# Side-chain swaps in a minibinder for a PadR-family regulator

The target was a DNA-binding transcriptional regulator of the PadR family, from Actinomycetes.

Target sequence: MLSEEPLHPYAMRQRIRARAYDRMPGVRFTSLYDAVRRLDDAGLVVANEPARAGNRPERTPFTITARGRAELAVWLEDALAADADADGLPAALSFMYPLGRDRVLELLTLRSSRLAATIDADESALAAAEADVENPIFLSEHHFQLARRRAERDWLTSFTAALSSGDLQWPT

Starting binder: SLAEAYARLAEVADNSDDEEELDEAVEAVFEAAEGLSPKQREFVILAVLEEVQGYEERKRRRS

The predicted pose of the binder on its target:
């Protein structure tokens, strides 16, 4: 046995992790702890040693890993290009700026193409179902989903046109 | 809103040397993200940490 200074490298990392969670920003963000824990367990972030210079607390006791940056990029691209998450597009629109205007246009154009195919399939299925249904009220969920998809298509058409023309300015 | 809070964070991370200003911008993003799904909050956290890391790198290169 080497010494009374007993921390094996694994145990030292676990202690660093525990201390980082103790240093996290205030209780106002109660969901933050759970989210950070999931990211940490997945290897997308890593806990830091406490800062010593200036005796100042770190504003964020975790650092994003290379895997974390890759996962963020994949998520942004998937959320812009597809319907992978019910509310993914609004959040992705908030973070899209580092991708650049042309890349965002490329991804949203792909989304529009996929959405057009979905709308076509929905319209065909709904037309067939309306021919056979006893009471149209039983198709109300399908009509609602189609209305939502059409609204998104119309918004995408206007938004991508405005970005392409320069009528909506990309931030500098 | 979340977009405004994030845009402010990105501006501060790129242009400010004021640590308190950065801290406030980070908190504003976390506050704006409270209504998001658990998965979306994870990606907000990753985005914030990337901006903070960019801030730290900028300060290191200029010192």
């Amino acid at each position: 046995m080497l010494s009374e200074e007993p921390l094996h490298p694994y145990a030292m990392r676990q202690r660093i992790r525990a201390r980082a969670y103790d240093r996290m920003p205030g209780v106002r963000f109660t969901s933050l702890y759970d989210a950070v824990r999931r990211l940490d367990d997945a290897g997308l972030v890593v806990a830091n040693e406490p800062a010593r210079a200036g005796n100042r607390p770190e504003r964020t006791p975790f650092t994003i890993t290379a895997r974390g940056r890759a996962e963020l990029a994949v998520w942004l691209e998937d959320a812009l290009a597809a319907d992978a998450d019910a509310d993914g597009l609004p959040a992705a629109l908030s973070f899209m700026y580092p991708l650049g205007r042309d890349r965002v246009l490329e991804l949203l154009t792909l989304r529009s193409s996929r959405l057009a195919a979905t709308i076509d399939a929905d319209e065909s299925a709904l037309a067939a179902a309306e021919a056979d249904v006893e009471n149209p009220i039983f198709l109300s969920e399908h009509h609602f989903q189609l209305a939502r998809r059409r609204a998104e298509r119309d918004w995408l058409t206007s938004f991508t046109a405005a970005l392409s023309s320069g009528d909506l300015q990309w931030p500098t | 809103s979340l977009a405004e809070a994030y845009a402010r964070l990105a501006e501060v991370a790129d242009n400010s040397d004021d640590e308190e200003e950065l801290d406030e911008a980070v908190e504003a993003v976390f506050e704006a993200a409270e209504g998001l799904s658990p998965k979306q909050r994870e990606f907000v956290i990753l985005a914030v940490l990337e901006e903070v890391q960019g801030y730290e790198e900028r300060k290191r290169r200029r010192s």

All structures and outcomes described here were computed, and none was measured experimentally.

## The third helix and its neighbors

The first candidate swapped I to V at position 45, in the binder's third helix, and was predicted to be harmless. I45 had touched target L32, A35, V36 and L39, whereas the shorter valine reached only V36 and L39. This hydrophobic patch apparently accepted a slightly smaller side chain, but the starting design remained the incumbent.

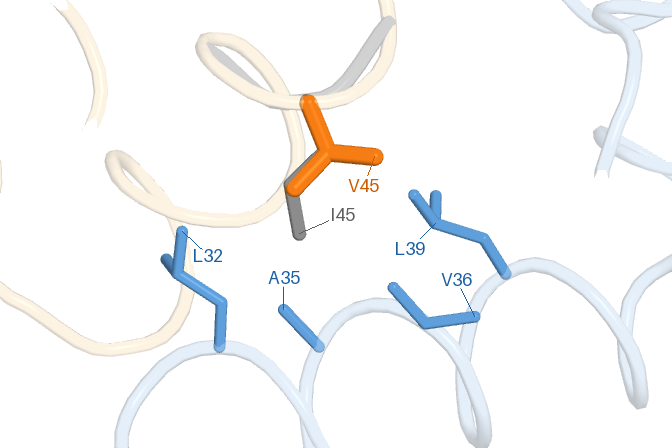
I to V at binder position 45, with the old side chain in gray, the new one in orange, and target L32, A35, V36 and L39 in blue. Dashes in these pictures mark polar contacts in a single prediction; the description keeps to bonds found in a majority of the models.

Pairing A to Y at position 10, in the first helix, with D to Y at position 23, in the second, made no appreciable predicted difference. Y10 reached target Y97 and P171, where alanine had lacked a lasting contact. Y23 exchanged a salt bridge with target R59 for a hydrogen bond to T60, while binder E20 formed its own bridge to R59. Neither swap was kept.

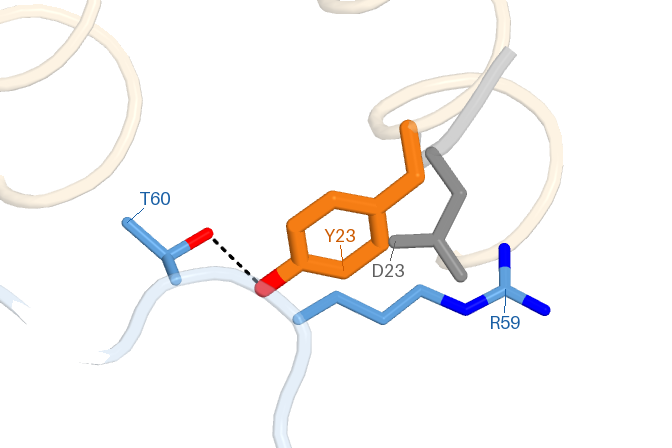
D to Y at binder position 23, beside target R59 and T60.

The calculation strongly disfavored L to Y at position 46, in the third helix. Leucine had nestled among target L39, L44, I64 and L72. Tyrosine hydrogen-bonded to the target's G68 backbone but lost L39 and L44, suggesting that its rigid, polar-tipped ring fitted this aliphatic pocket poorly.

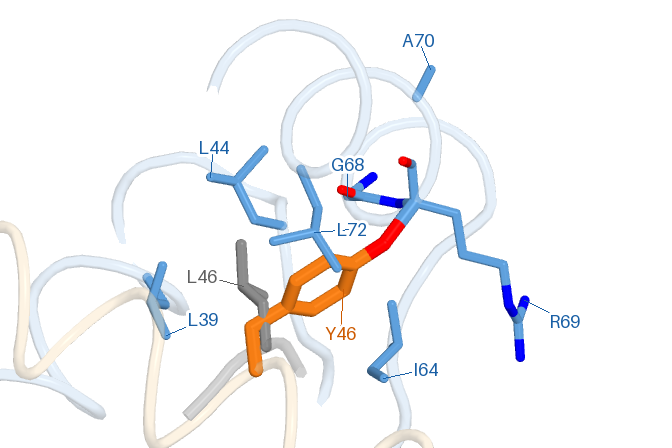
L to Y at binder position 46, among target L39, L44, I64, G68 and L72.

A to Y at position 10, combined with F to Y at position 43 in the third helix, was predicted to be tolerated. Y10 lay against target Y97, P98 and P171. Y43 preserved the phenylalanine's contacts with target L72 and W75, though not E71. With no net gain, the incumbent stood.

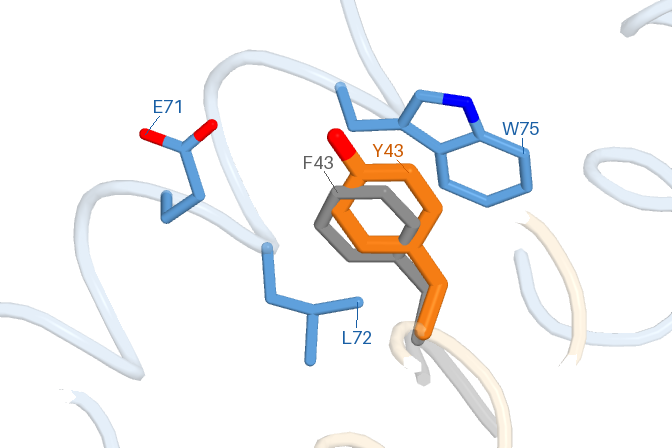
F to Y at binder position 43, near target E71, L72 and W75.

## Around target R59 and R69

Two second-helix swaps, E to Y at position 19 and E to Y at position 34, were together predicted to be harmless and were not adopted. Y19 rested on target R59 instead of pairing with its charge, and position 34 only grazed the target with either side chain. The salt bridge from position 19 therefore seemed dispensable.

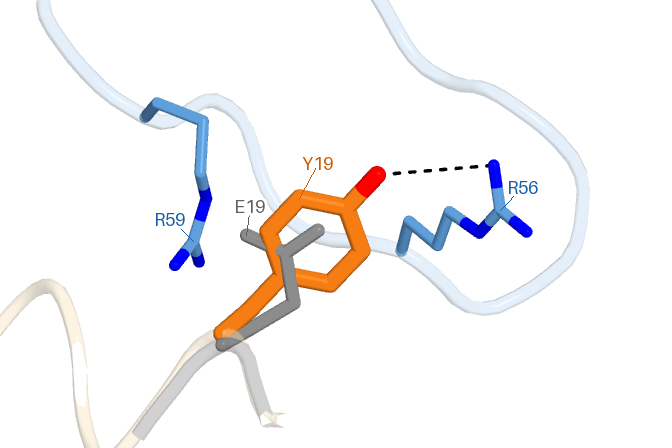
E to Y at binder position 19, with target R56 and R59.

Tested alone, D to Y at position 23 was neither favored nor disfavored. The ring lay against target E58 and R59 and hydrogen-bonded to the R59 backbone. These contacts may have offset the loss of the salt bridges from binder positions 19 and 23.

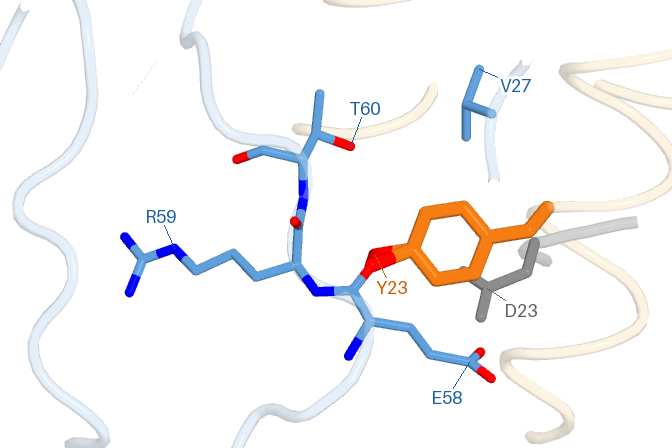
D to Y at binder position 23, alongside target E58, R59 and T60.

The next candidate carried E to L at position 19 and E to Y at position 50, a combination predicted to be tolerated. L19 gave up the bridge to target R59 and merely brushed P57. In the third helix, Y50 retained target R69 and added L72 and P98. The broader contact brought no overall advantage, and the incumbent was unchanged.

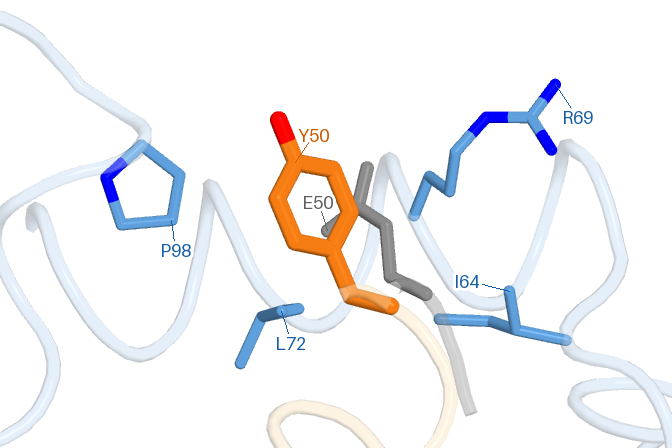
E to Y at binder position 50, with target R69, L72 and P98.

## Along the third helix and the target loops

Q to H at position 40, early in the third helix, was predicted to be advantageous. Glutamine had touched target A91 and hydrogen-bonded to the D87 backbone. Histidine packed against target W75, D87 and A91 and hydrogen-bonded to D85. Its ring, both aromatic and polar, plausibly suited a site where a tryptophan adjoins an acidic loop. This candidate became the incumbent.

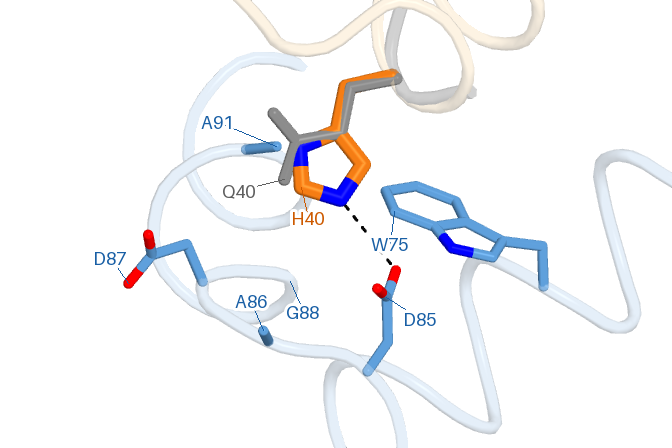
Q to H at binder position 40, surrounded by target W75, D85, D87 and A91.

One residue along, R to Y at position 41 was predicted to be harmful and was discarded. Arginine had touched target S31, whereas tyrosine turned to L32 and A35. The binder shifted, and its second helix lost contacts with target F29 and R59, so accommodating the ring may have cost packing elsewhere.

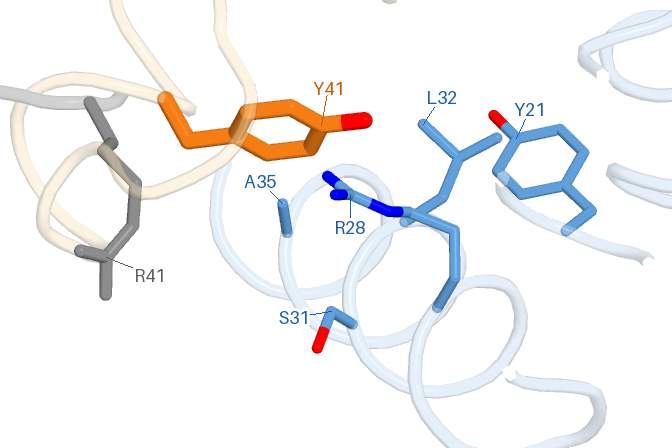
R to Y at binder position 41, near target S31, L32 and A35.

On the H40 background, D to Y at position 23 was again predicted to be harmless. Tyrosine packed against target R59 and T60, and the bridges from binder positions 19 and 23 disappeared. As before, ring packing seemed to substitute for charge pairing without surpassing it.

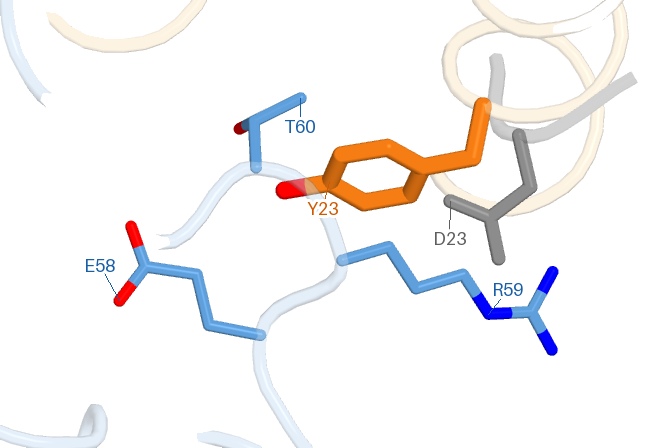
D to Y at binder position 23, next to target E58, R59 and T60.

Repeating I to V at position 45 left the prediction essentially unchanged. Isoleucine had contacted target L32, V36 and L39, and valine kept only L39. The contacts did not explain why this loss cost so little. I45 stayed.

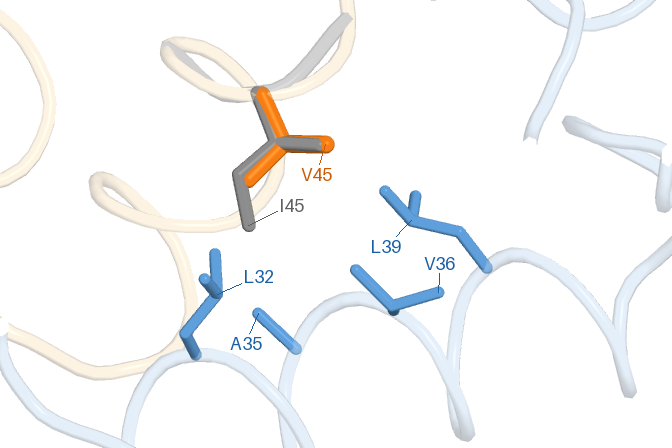
I to V at binder position 45, facing target L32, A35, V36 and L39.

Late in the third helix, E to D at position 56 was predicted to be tolerated, though not enough to displace the incumbent. Both acids formed a salt bridge with target R59, whose long, flexible side chain could presumably accommodate the shorter partner.

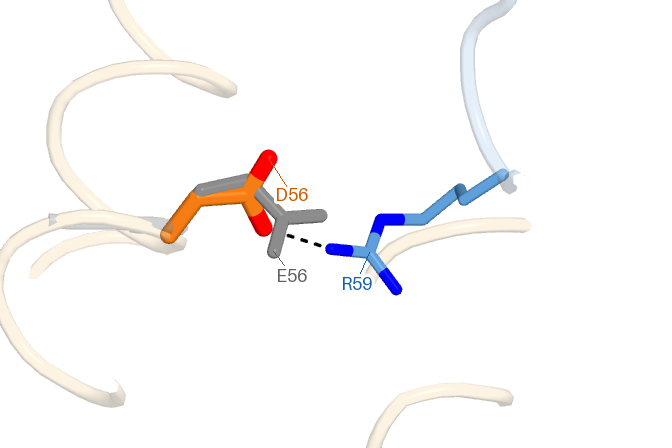
E to D at binder position 56, opposite target R59.

A to D at position 47, midway along the same helix, was predicted to be severely damaging. Alanine had sat against target F95, but with aspartate the binder could not be placed reliably. Burying a charge against a nonpolar ring was a likely cause.

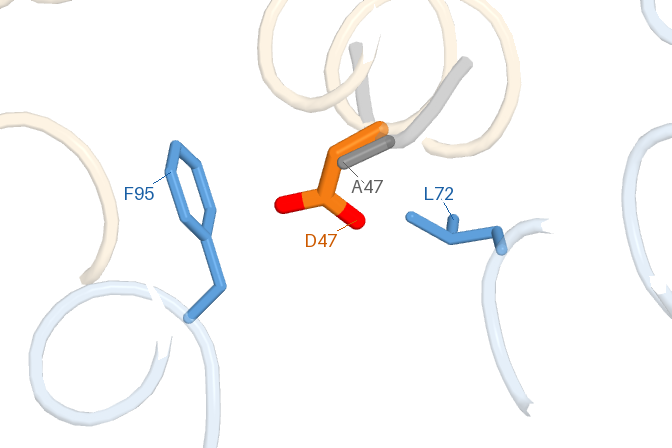
A to D at binder position 47, with target L72 and F95.

## The first and third helices

The calculation favored a candidate combining Y to F at position 6 with A to Y at position 10, both in the first helix. F6 kept the tyrosine's contact with target F95. Y10, unlike alanine, packed against target Y97 and P98 and hydrogen-bonded to the F95 backbone. Aromatic rings plausibly suited this ring-rich surface, but neither swap was tested alone, and Y10 had appeared in two neutral pairs. Both swaps joined H40 in the new incumbent.

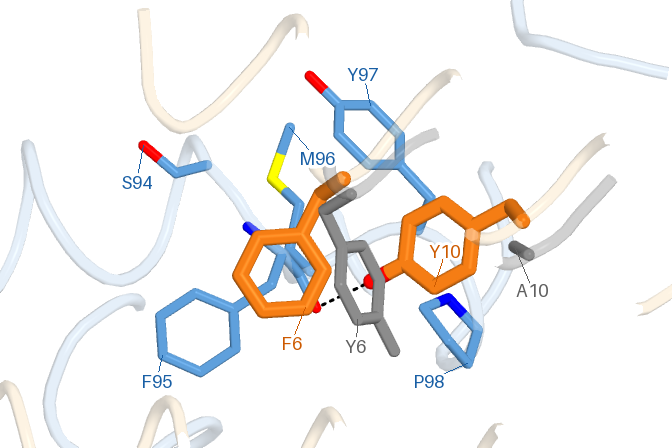
Y to F at binder position 6 and A to Y at position 10, along target S94 to P98.

P to E at position 38 with R to Y at position 41, near the start of the third helix, was predicted to be harmless. E38 packed against target R38, which proline had only skimmed, and Y41 again reached target L32 and A35. Binder K39 and E56 lost their contacts with target D85 and R59, respectively. Either E38 or the changed background may have offset the earlier cost of Y41. The pair was not retained.

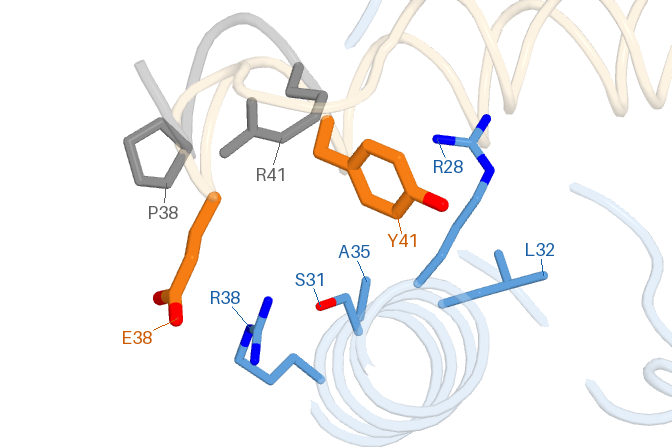
P to E at binder position 38 and R to Y at position 41, near target S31, L32, A35 and R38.

Combining H to K at position 40 with F to N at position 43 was strongly disfavored by the calculation. Both original rings had packed against target W75, and without them no reliable binding arrangement emerged. Losing this aromatic packing was a plausible reason, although the swaps could not be judged separately.

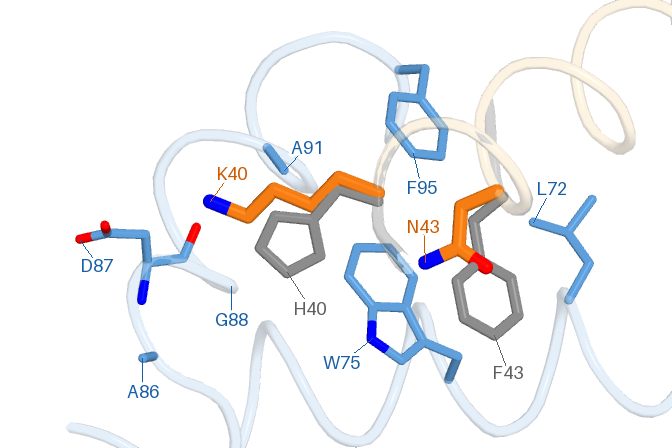
H to K at binder position 40 and F to N at position 43, overlaid on the earlier pose beside target L72, W75, D87 and A91.

A to Y at position 47 was predicted to be very harmful. Tyrosine touched target L72 and P98 instead of F95. Binder Y10 lost its hydrogen bond to the target's F95 backbone, and binder H40 lost target W75. The bulky ring probably pried apart a closely fitted region.

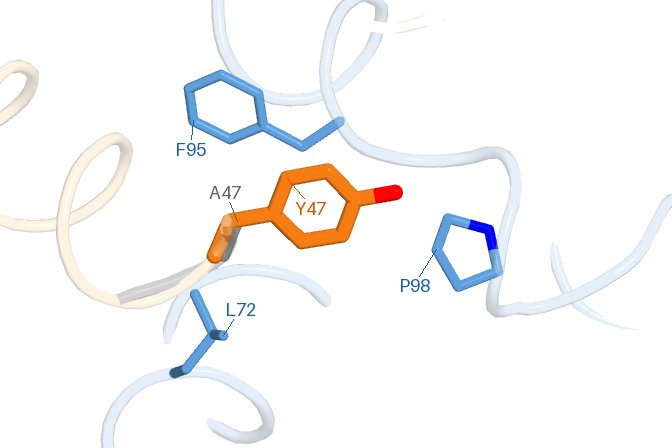
A to Y at binder position 47, among target L72, F95 and P98.

## What the target wants from a binder

The best design carried F6, Y10 and H40. The calculation favored it over the start by a wide margin and modelled its interface confidently.

Final binder: SLAEAFARLYEVADNSDDEEELDEAVEAVFEAAEGLSPKHREFVILAVLEEVQGYEERKRRRS

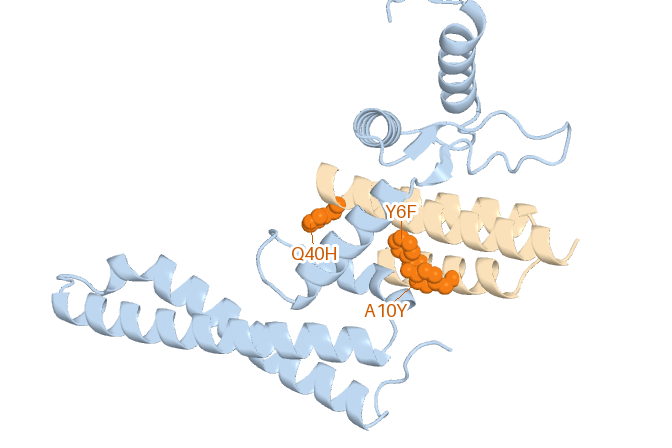
The final complex, with the target in pale blue, the binder in pale orange and the changed side chains as orange spheres.

The predictions favored a hydrophobic third helix at the center of the interface: leucine at position 46 for the target's L39, L44, I64 and L72 pocket, and small, nonpolar alanine at 47 against target F95. Position 45 accepted isoleucine or valine, and position 43 accepted phenylalanine or, in a paired swap, tyrosine. Flanking this core, they favored histidine at 40, between target W75 and D85, and the pair F6 and Y10 along target F95 to P98.

Binder positions 19, 23 and 56, around target R59, accepted the swaps tried without predicted gain. The predictions argued against tyrosine at 46, charge or bulk at 47, and removing both rings at 40 and 43, while tyrosine at 41 was neutral at best.